Side-chain replacements in an antibody against a bacterial TUDOR domain protein

The starting design was an antibody Fv, modelled with loops from both its heavy and light chains resting on the strands and loops of a bacterial target, hypervirulence associated protein TUDOR domain-containing protein. Every structure and outcome here was computed, and none was measured.

Target sequence: MTDKFRPGDPVEWNSHGGIAKGKVKKKLTSRTRIKGHQVAASPDNPEYLVETASGAQAAHKPSALRKAGQEDKA

Starting design: VH: EVQLVQSGAEVKKPGASVKVSCKASGYTFTTPFYHWVRQAPGQGLEWIGYIFPRFGLITYARKFQGRVTMTADTSTSTVYMELSSLRSEDTAVYYCARGESSRGYAFDYWGQGTLVTVSS VL: DVQVTQSPSSLSASVGDRVTITCRSSQSNDDGDWQNLISWYLHKPGKAPQLLIYENSNRASGVPDRFSGSGSGTDFTLTISSLQPEDFATYYCQQEWDDTYTFGQGTKVEIK

Modelled complex:
């Protein structure tokens, strides 16, 4: 089974003030803390660490992320 | 057909800057990452950094941080690498390359290379 | 930063020989969330490098069947099953980790 996202995938997501853009850094499958936020990820409910061009990091569920850079079929 | 065509050879003095261009054709310019790689005489391949123009993502190898600037011009489908404070050890062939997800972001197409010679 | 070490640094071989080149990543996976992914390139003097293998084992378009890649974890191998005259070149493995890219030092394959 192929993961929805891989490290290095360029992605975008909704954030305050518009669309944020960045890259996938890693998959999170356990409870952790990212930039002061608790992330309740698990093997059944994974999240992805993403990072913007400025270095800001966040964790998002797969459903919150959209791929770019691949020839996307809209 | 995918092509990356680089600017011509350059001769520079120590302390100067050089700006190398890489013009893309045959595909949608903003789809891939663009990488710069160099090879000094007698040495292996050395990665310098990348730019992803669609999102403005840029990363430089630590060795080049502070001396390299990568830019893109979507209107001309061209990426640029500028290296400043040149030294003799910066003498190398500089390549641009692209990578996109269909090939695991591996560098599937390369420019022809640009020789940069730094001499006093 | 990841170090990527190739072995051997050079070798001599004849047409028809089986050639094996190894690549070792210094990256120990601290999170265990995904595998190291290696690419292999061929480079001849005066030419641009050419992608041979991506994601450990996938041949790039137009690359002959005699080239194969394998490995996982930290140890990876490029195999040329029957060396041809056009295969005398320098070979590089490459890894991406933590948003940076690292080439091995290269393996020069020469005519015996």
């Amino acid at each position: 089974m192929t993961d929805k996202f891989r490290p290095g995938d360029p992605v975008e997501w909704n954030s305050h003030g518009g669309i944020a853009k960045g890259k996938v850094k890693k998959k999170l499958t356990s409870r952790t803390r990212i930039k002061g936020h608790q992330v309740a990820a698990s093997p059944d409910n994974p999240e992805y660490l993403v990072e913007t061009a400025s270095g800001a990091q966040a964790a998002h569920k797969p459903s919150a992320l959209r791929k770019a850079g691949q020839e996307d079929k809209a | 057909e995918v092509q990356l065509v680089q600017s011509g050879a350059e001769v520079k003095k120590p302390g100067a800057s050089v700006k190398v261009s890489c013009k893309a054709s045959g595909y949608t310019f903003t789809t891939p990452f663009y990488h710069w790689v160099r090879q000094a005489p007698g040495q292996g391949l050395e990665w310098i950094g990348y730019i992803f123009p669609r999102f403005g993502l840029i990363t430089y190898a630590r060795k080049f941080q502070g001396r390299v600037t990568m830019t893109a011009d979507t209107s001309t489908s061209t990426v640029y690498m500028e290296l400043s404070s040149l030294r003799s050890e910066d003498t190398a062939v500089y390549y641009c390359a692209r990578g996109e997800s269909s090939r695991g972001y591996a560098f599937d197409y390369w420019g022809q290379g640009t020789l940069v010679t730094v001499s006093s | 930063d990841v170090q990527v070490t190739q072995s051997p640094s050079s070798l001599s071989a004849s047409v028809g020989d089986r050639v094996t080149i190894t690549c070792r990543s210094s990256q120990s996976n601290d999170d265990g969330d995904w595998q190291n992914l290696i690419s292999w390139y061929l480079h001849k003097p005066g030419k641009a490098p050419q992608l041979l293998i991506y994601e450990n084992s996938n041949r790039a378009s137009g690359v002959p069947d005699r080239f194969s890649g394998s490995g996982s974890g930290t140890d990876f191998t490029l195999t040329i099953s029957s060396l041809q005259p056009e295969d005398f070149a320098t070979y590089y493995c490459q890894q991406e980790w933590d948003d940076t890219y690292t080439f091995g030092q290269g393996t020069k394959v020469e005519i015996k």

Numbering runs sequentially along each chain. Heavy Phe33, Phe52, Phe55 and Tyr105 gathered around target Pro10, while heavy Leu57 lay against target Gly22, Lys23 and Ala53. Light Glu55, Asp98 and Asp99 formed salt bridges with target Arg6, Lys25 and Lys23, respectively.

Trial 1, light D98H, was predicted to be harmless but no improvement. The aspartate had paired with target Lys25, which the histidine only grazed. Either that salt bridge mattered little, or new heavy-chain contacts with target Ala68 made up for it. The starting design was retained.

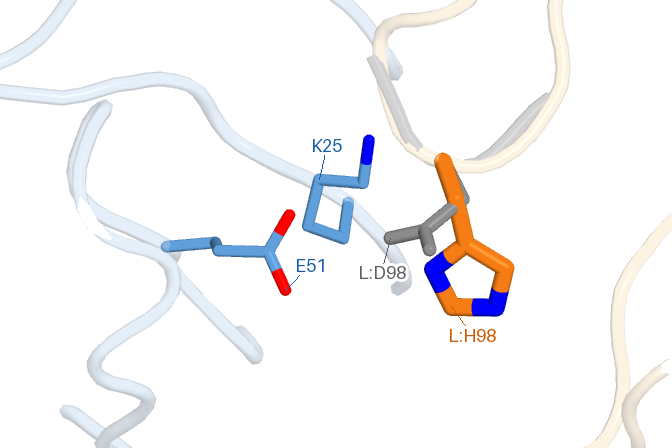
Light D98H near target Lys25 and Glu51, with the old binder overlaid on the new pose (old side chain gray, new orange, target residues blue). These views use one predicted model apiece and draw its polar contacts as dashes; a bond that most other predictions lack is treated as absent in the text.

In trial 2, heavy F55Y was predicted to stabilize the complex greatly. This CDR-H2 ring still lay against target Pro10, Val11, Glu12, Lys21 and Ala68, but now also hydrogen-bonded to Glu12. The hydroxyl probably helped by reaching a polar partner without sacrificing the ring's packing. This became the best design so far.

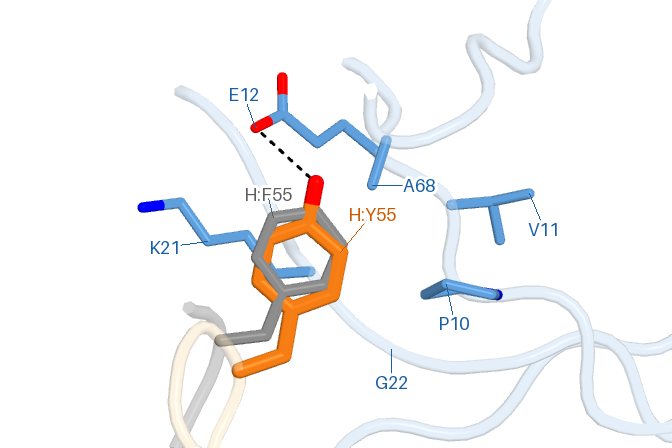
Heavy F55Y among target Pro10, Val11, Glu12, Lys21 and Ala68.

Trial 3 made light D33Y, which was predicted to be harmful and was dropped. In the best design so far, this CDR-L1 aspartate formed salt bridges with target Lys4 and Lys27. Tyrosine merely leaned on Lys27 and the pose shifted, suggesting that charge was worth more here than bulk.

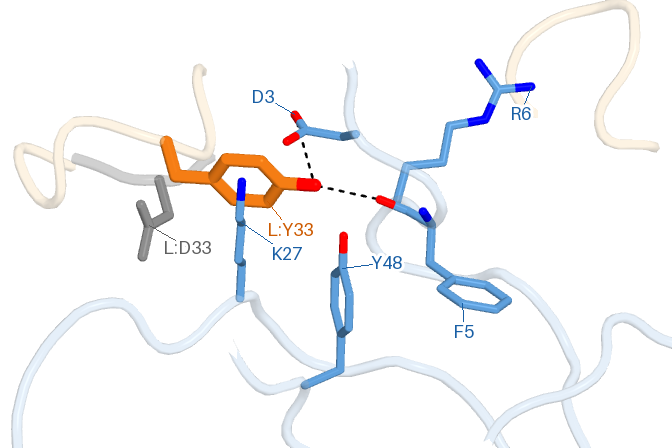
Light D33Y near target Phe5, Arg6 and Lys27, with the old binder overlaid on the new pose.

Heavy G56R, in trial 4, was predicted to destabilize the complex. Both residues only brushed target Ala53, so direct contacts did not explain the result. Glycine, which was kept, may allow a CDR-H2 backbone shape that suits arginine poorly.

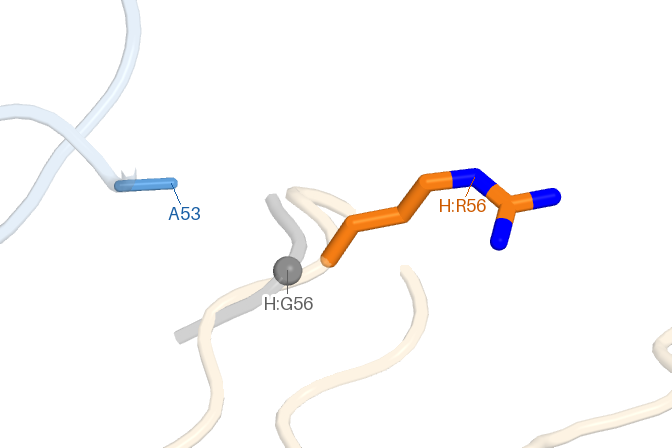
Heavy G56R beside target Ala53.

Trial 5 tested light D33R, and the prediction was that it would be harmful. Arginine lay against target Lys27, but the salt bridges to that residue and target Lys4 were gone and the pose moved. Since neutral tyrosine had also fared worse, loss of the negative charge was the simplest shared explanation. The aspartate stayed.

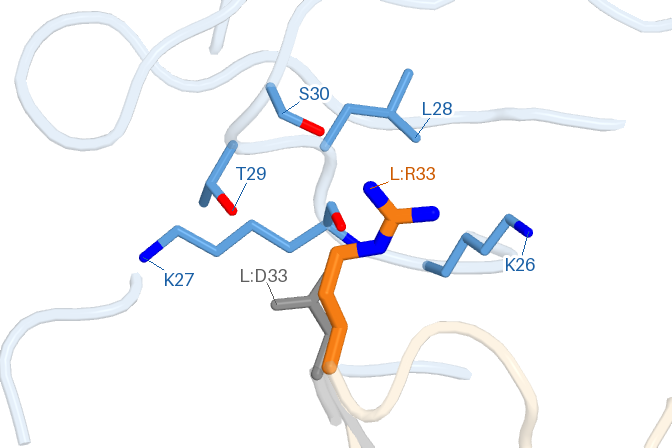
Light D33R near target Lys26, Lys27 and Leu28, with the old binder overlaid on the new pose.

In trial 6, heavy S101L was predicted to be helpful. The CDR-H3 serine had scarcely reached target Gln70, whereas leucine settled against target Pro10, and heavy Tyr105 gained a hydrogen bond to target Asp9. Covering more nonpolar surface was a plausible reason for the gain. The replacement was carried forward.

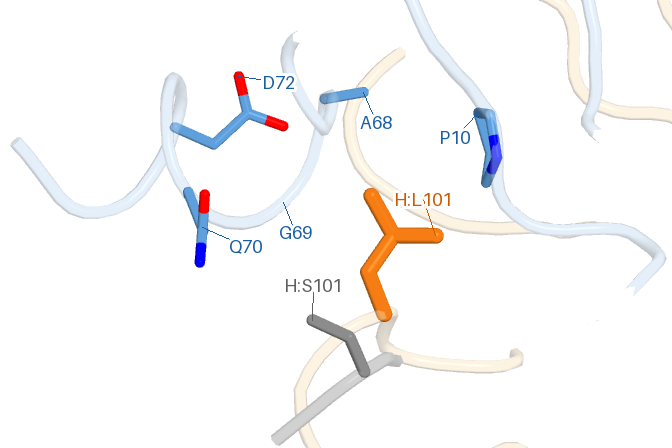
Heavy S101L near target Pro10, Ala68 and Gln70.

Light W34Y, in trial 7, was predicted to be harmless, leaving the design about level. Either ring rested on target Arg6 and Pro7, so the smaller aromatic seemed sufficient at this CDR-L1 position. With no advantage to the change, tryptophan remained.

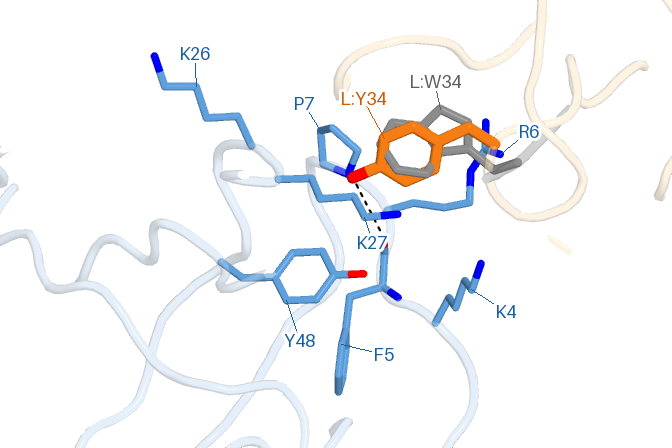
Light W34Y beside target Arg6 and Pro7.

Trial 8 combined heavy Y55R and heavy L57R, which were predicted to destabilize the complex severely. The tyrosine and leucine had covered a patch around target Pro10, extending to Glu12 and Lys23. The variant could not be placed reliably, so its contacts were unknown. Flexible cations probably suited this lysine-bordered patch poorly, though neither could be blamed alone. Both were discarded.

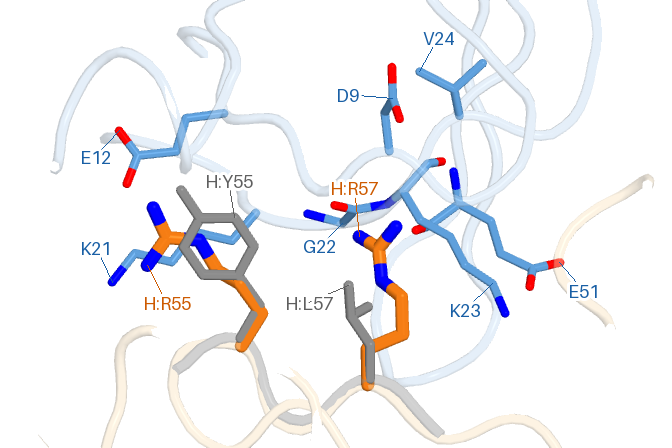
Heavy Y55R and L57R, overlaid on the earlier pose, near target Glu12, Lys21 and Lys23.

Trial 9 paired heavy E100S with light L37R, and together they were predicted to stabilize the complex. Heavy position 100, in CDR-H3, had no lasting target contact before or after. Light Leu37 had touched target Arg6, and arginine did too, despite bringing like charges close. These contacts did not explain the gain. It may have been indirect, as heavy Thr31, Arg54 and Ser102 now met target Glu71, Gly69 and Gln70, respectively. Both replacements entered the best design so far, their separate effects unresolved.

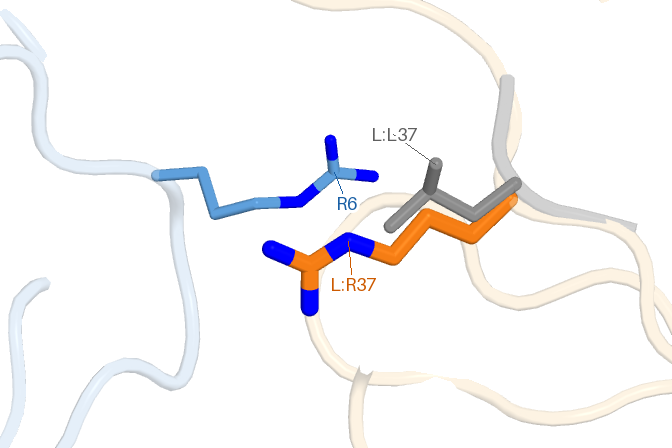
Light L37R beside target Arg6.

Heavy F52M and heavy R103H, in trial 10, were predicted to be very harmful. Methionine preserved the phenylalanine's contact with target Pro10, while histidine lost the arginine's glancing contact with target Lys73. Heavy-chain contacts with target Ala68, Gly69 and Glu71 also disappeared, suggesting that the pair loosened that edge of the interface. Neither was kept.

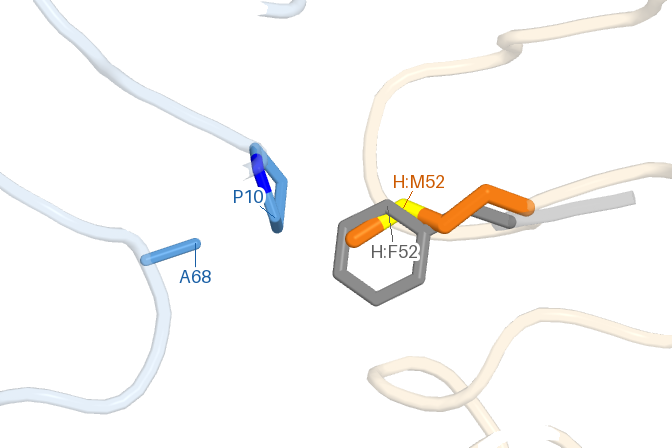
Heavy F52M near target Pro10 and Ala68.

Trial 11 introduced heavy T59Y and light R37E, a combination predicted to destabilize the complex. Glutamate turned the like-charge encounter with target Arg6 into a salt bridge. However, tyrosine gave up the threonine's hydrogen bond to target Lys23, and heavy Leu57 came away from target Pro10 and Lys23. Those CDR-H2 losses may have outweighed the attractive charge pair, and the variant was set aside.

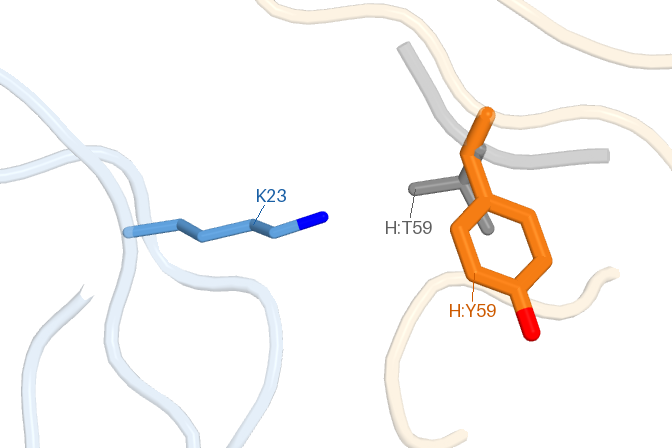
Heavy T59Y beside target Lys23.

For trial 12, heavy F52Y with light D99N, the prediction was strong destabilization. The phenylalanine had rested on target Pro10, and the CDR-L3 aspartate had touched target Gly8 and paired with Lys23. No dependable pose emerged for the variant. A poorly accommodated hydroxyl, the lost charge or both could have been responsible, and neither replacement went forward.

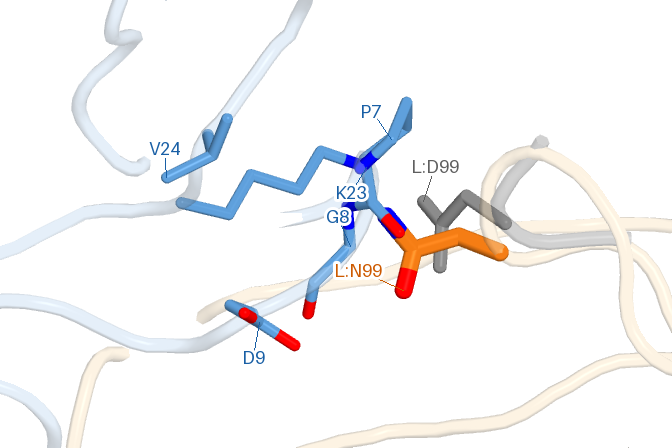
Light D99N, overlaid on the earlier pose, near target Gly8 and Lys23.

In trial 13, heavy F52Y and heavy R103P were predicted to be highly harmful. Tyrosine still met target Pro10, but proline lost the faint contact with target Lys73. The pose shifted, and contacts with target Gly69, Gln70 and Glu71 were lost. Sharing F52Y with the previous trial cast suspicion on the hydroxyl, although proline could also have distorted CDR-H3. The pair was rejected.

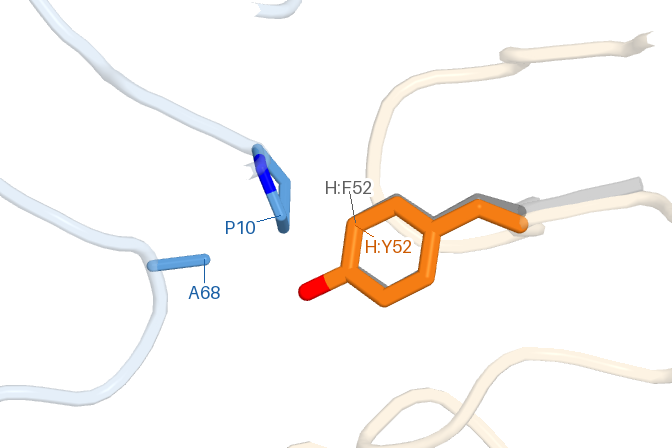
Heavy F52Y near target Pro10 and Ala68.

Trial 14 made heavy F52G alone, which was predicted to destabilize the complex greatly. Glycine removed the ring that had lain on target Pro10, and the model found no trustworthy placement. This single replacement showed that the position mattered in itself, probably because phenylalanine both covered the proline and supported its own loop. Phenylalanine stayed.

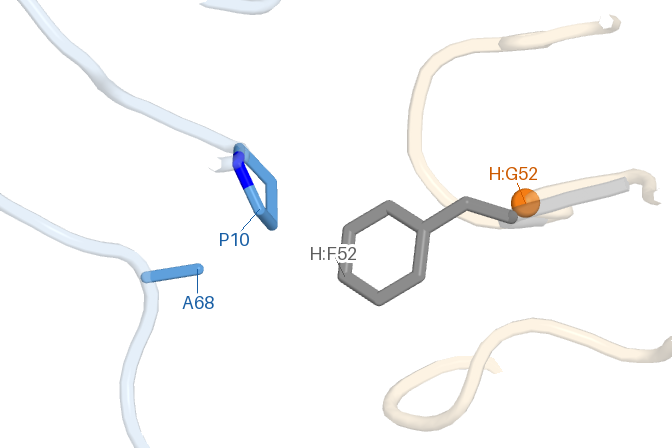
Heavy F52G, overlaid on the earlier pose, near target Pro10 and Ala68.

Heavy T59S and heavy L101D came together in trial 15 and were predicted to be very harmful. The threonine had hydrogen-bonded to target Lys23, and the leucine by now sat against target Ala68 and Gln70. The variant's pose was too uncertain to read. Putting a charge where leucine had packed was a likely cost, but serine may have contributed. Both were dropped.

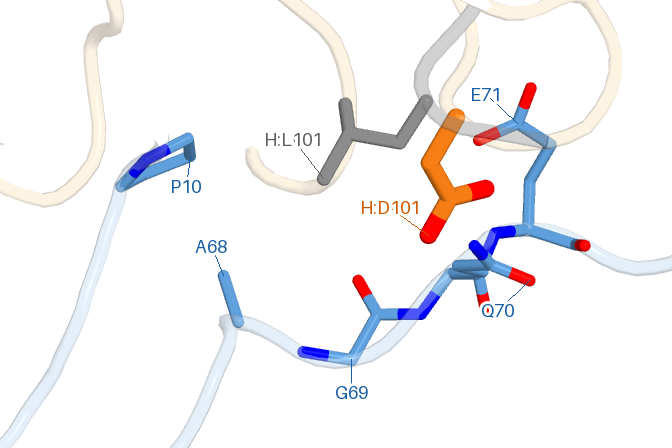
Heavy L101D, overlaid on the earlier pose, near target Pro10, Ala68 and Gln70.

Trial 16, heavy R103S, was predicted to be harmful and was not adopted. Arginine had only skimmed target Lys73, and serine made no consistent contact. Heavy-chain contacts with target Gly69 and Glu71 vanished, as they had in the histidine and proline variants, so the arginine may have helped indirectly by positioning the loops.

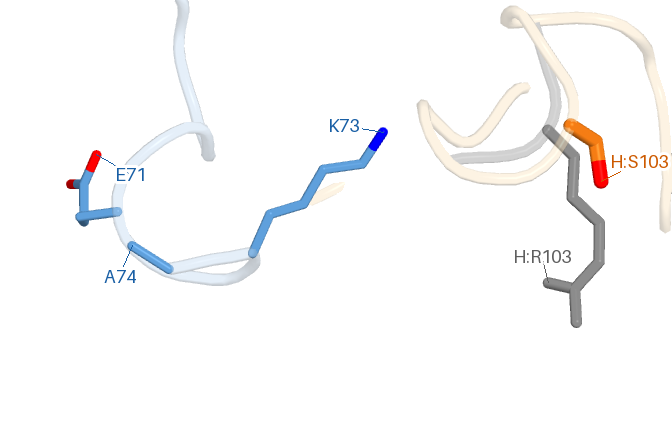
Heavy R103S near target Glu71, Lys73 and Ala74.

The best design overall came from trial 9 and carried heavy F55Y, E100S and S101L with light L37R. It was predicted to form a far more stable complex than the starting design, and its interface was modelled with confidence.

Final design: VH: EVQLVQSGAEVKKPGASVKVSCKASGYTFTTPFYHWVRQAPGQGLEWIGYIFPRYGLITYARKFQGRVTMTADTSTSTVYMELSSLRSEDTAVYYCARGSLSRGYAFDYWGQGTLVTVSS VL: DVQVTQSPSSLSASVGDRVTITCRSSQSNDDGDWQNRISWYLHKPGKAPQLLIYENSNRASGVPDRFSGSGSGTDFTLTISSLQPEDFATYYCQQEWDDTYTFGQGTKVEIK

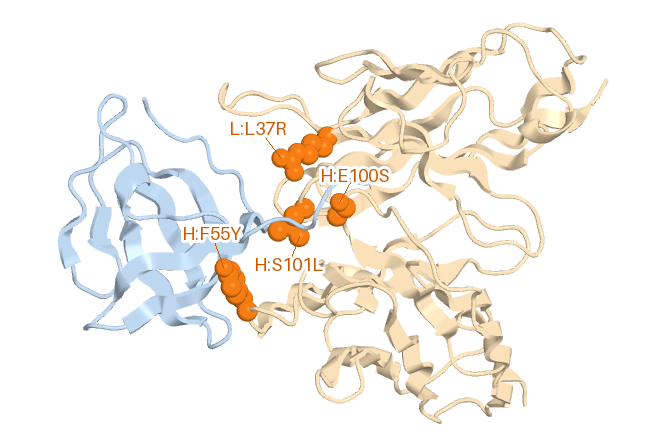
The whole final complex, with the target pale blue, the binder pale orange and side chains that differ from the start as orange spheres.

Against this target, the predictions favored an aromatic and nonpolar heavy-chain surface around target Pro10. That meant phenylalanine at heavy 52, leucine at heavy 57 and a tyrosine at heavy 55 able to hydrogen-bond to target Glu12, with heavy Leu101 covering target Ala68 and Gln70. At the rim, they favored acidic light Asp33 facing target Lys27, and heavy Arg103 despite its slight contact. Light Asp99 and heavy Thr59 also appeared worth keeping opposite target Lys23, though that evidence came only from paired replacements. Light 34 accepted either aromatic tried, and light 98 tolerated histidine. The predictions argued against removing the heavy 52 ring, giving up the acid at light 33, and variants that put charged side chains at heavy 55, 56, 57 or 101.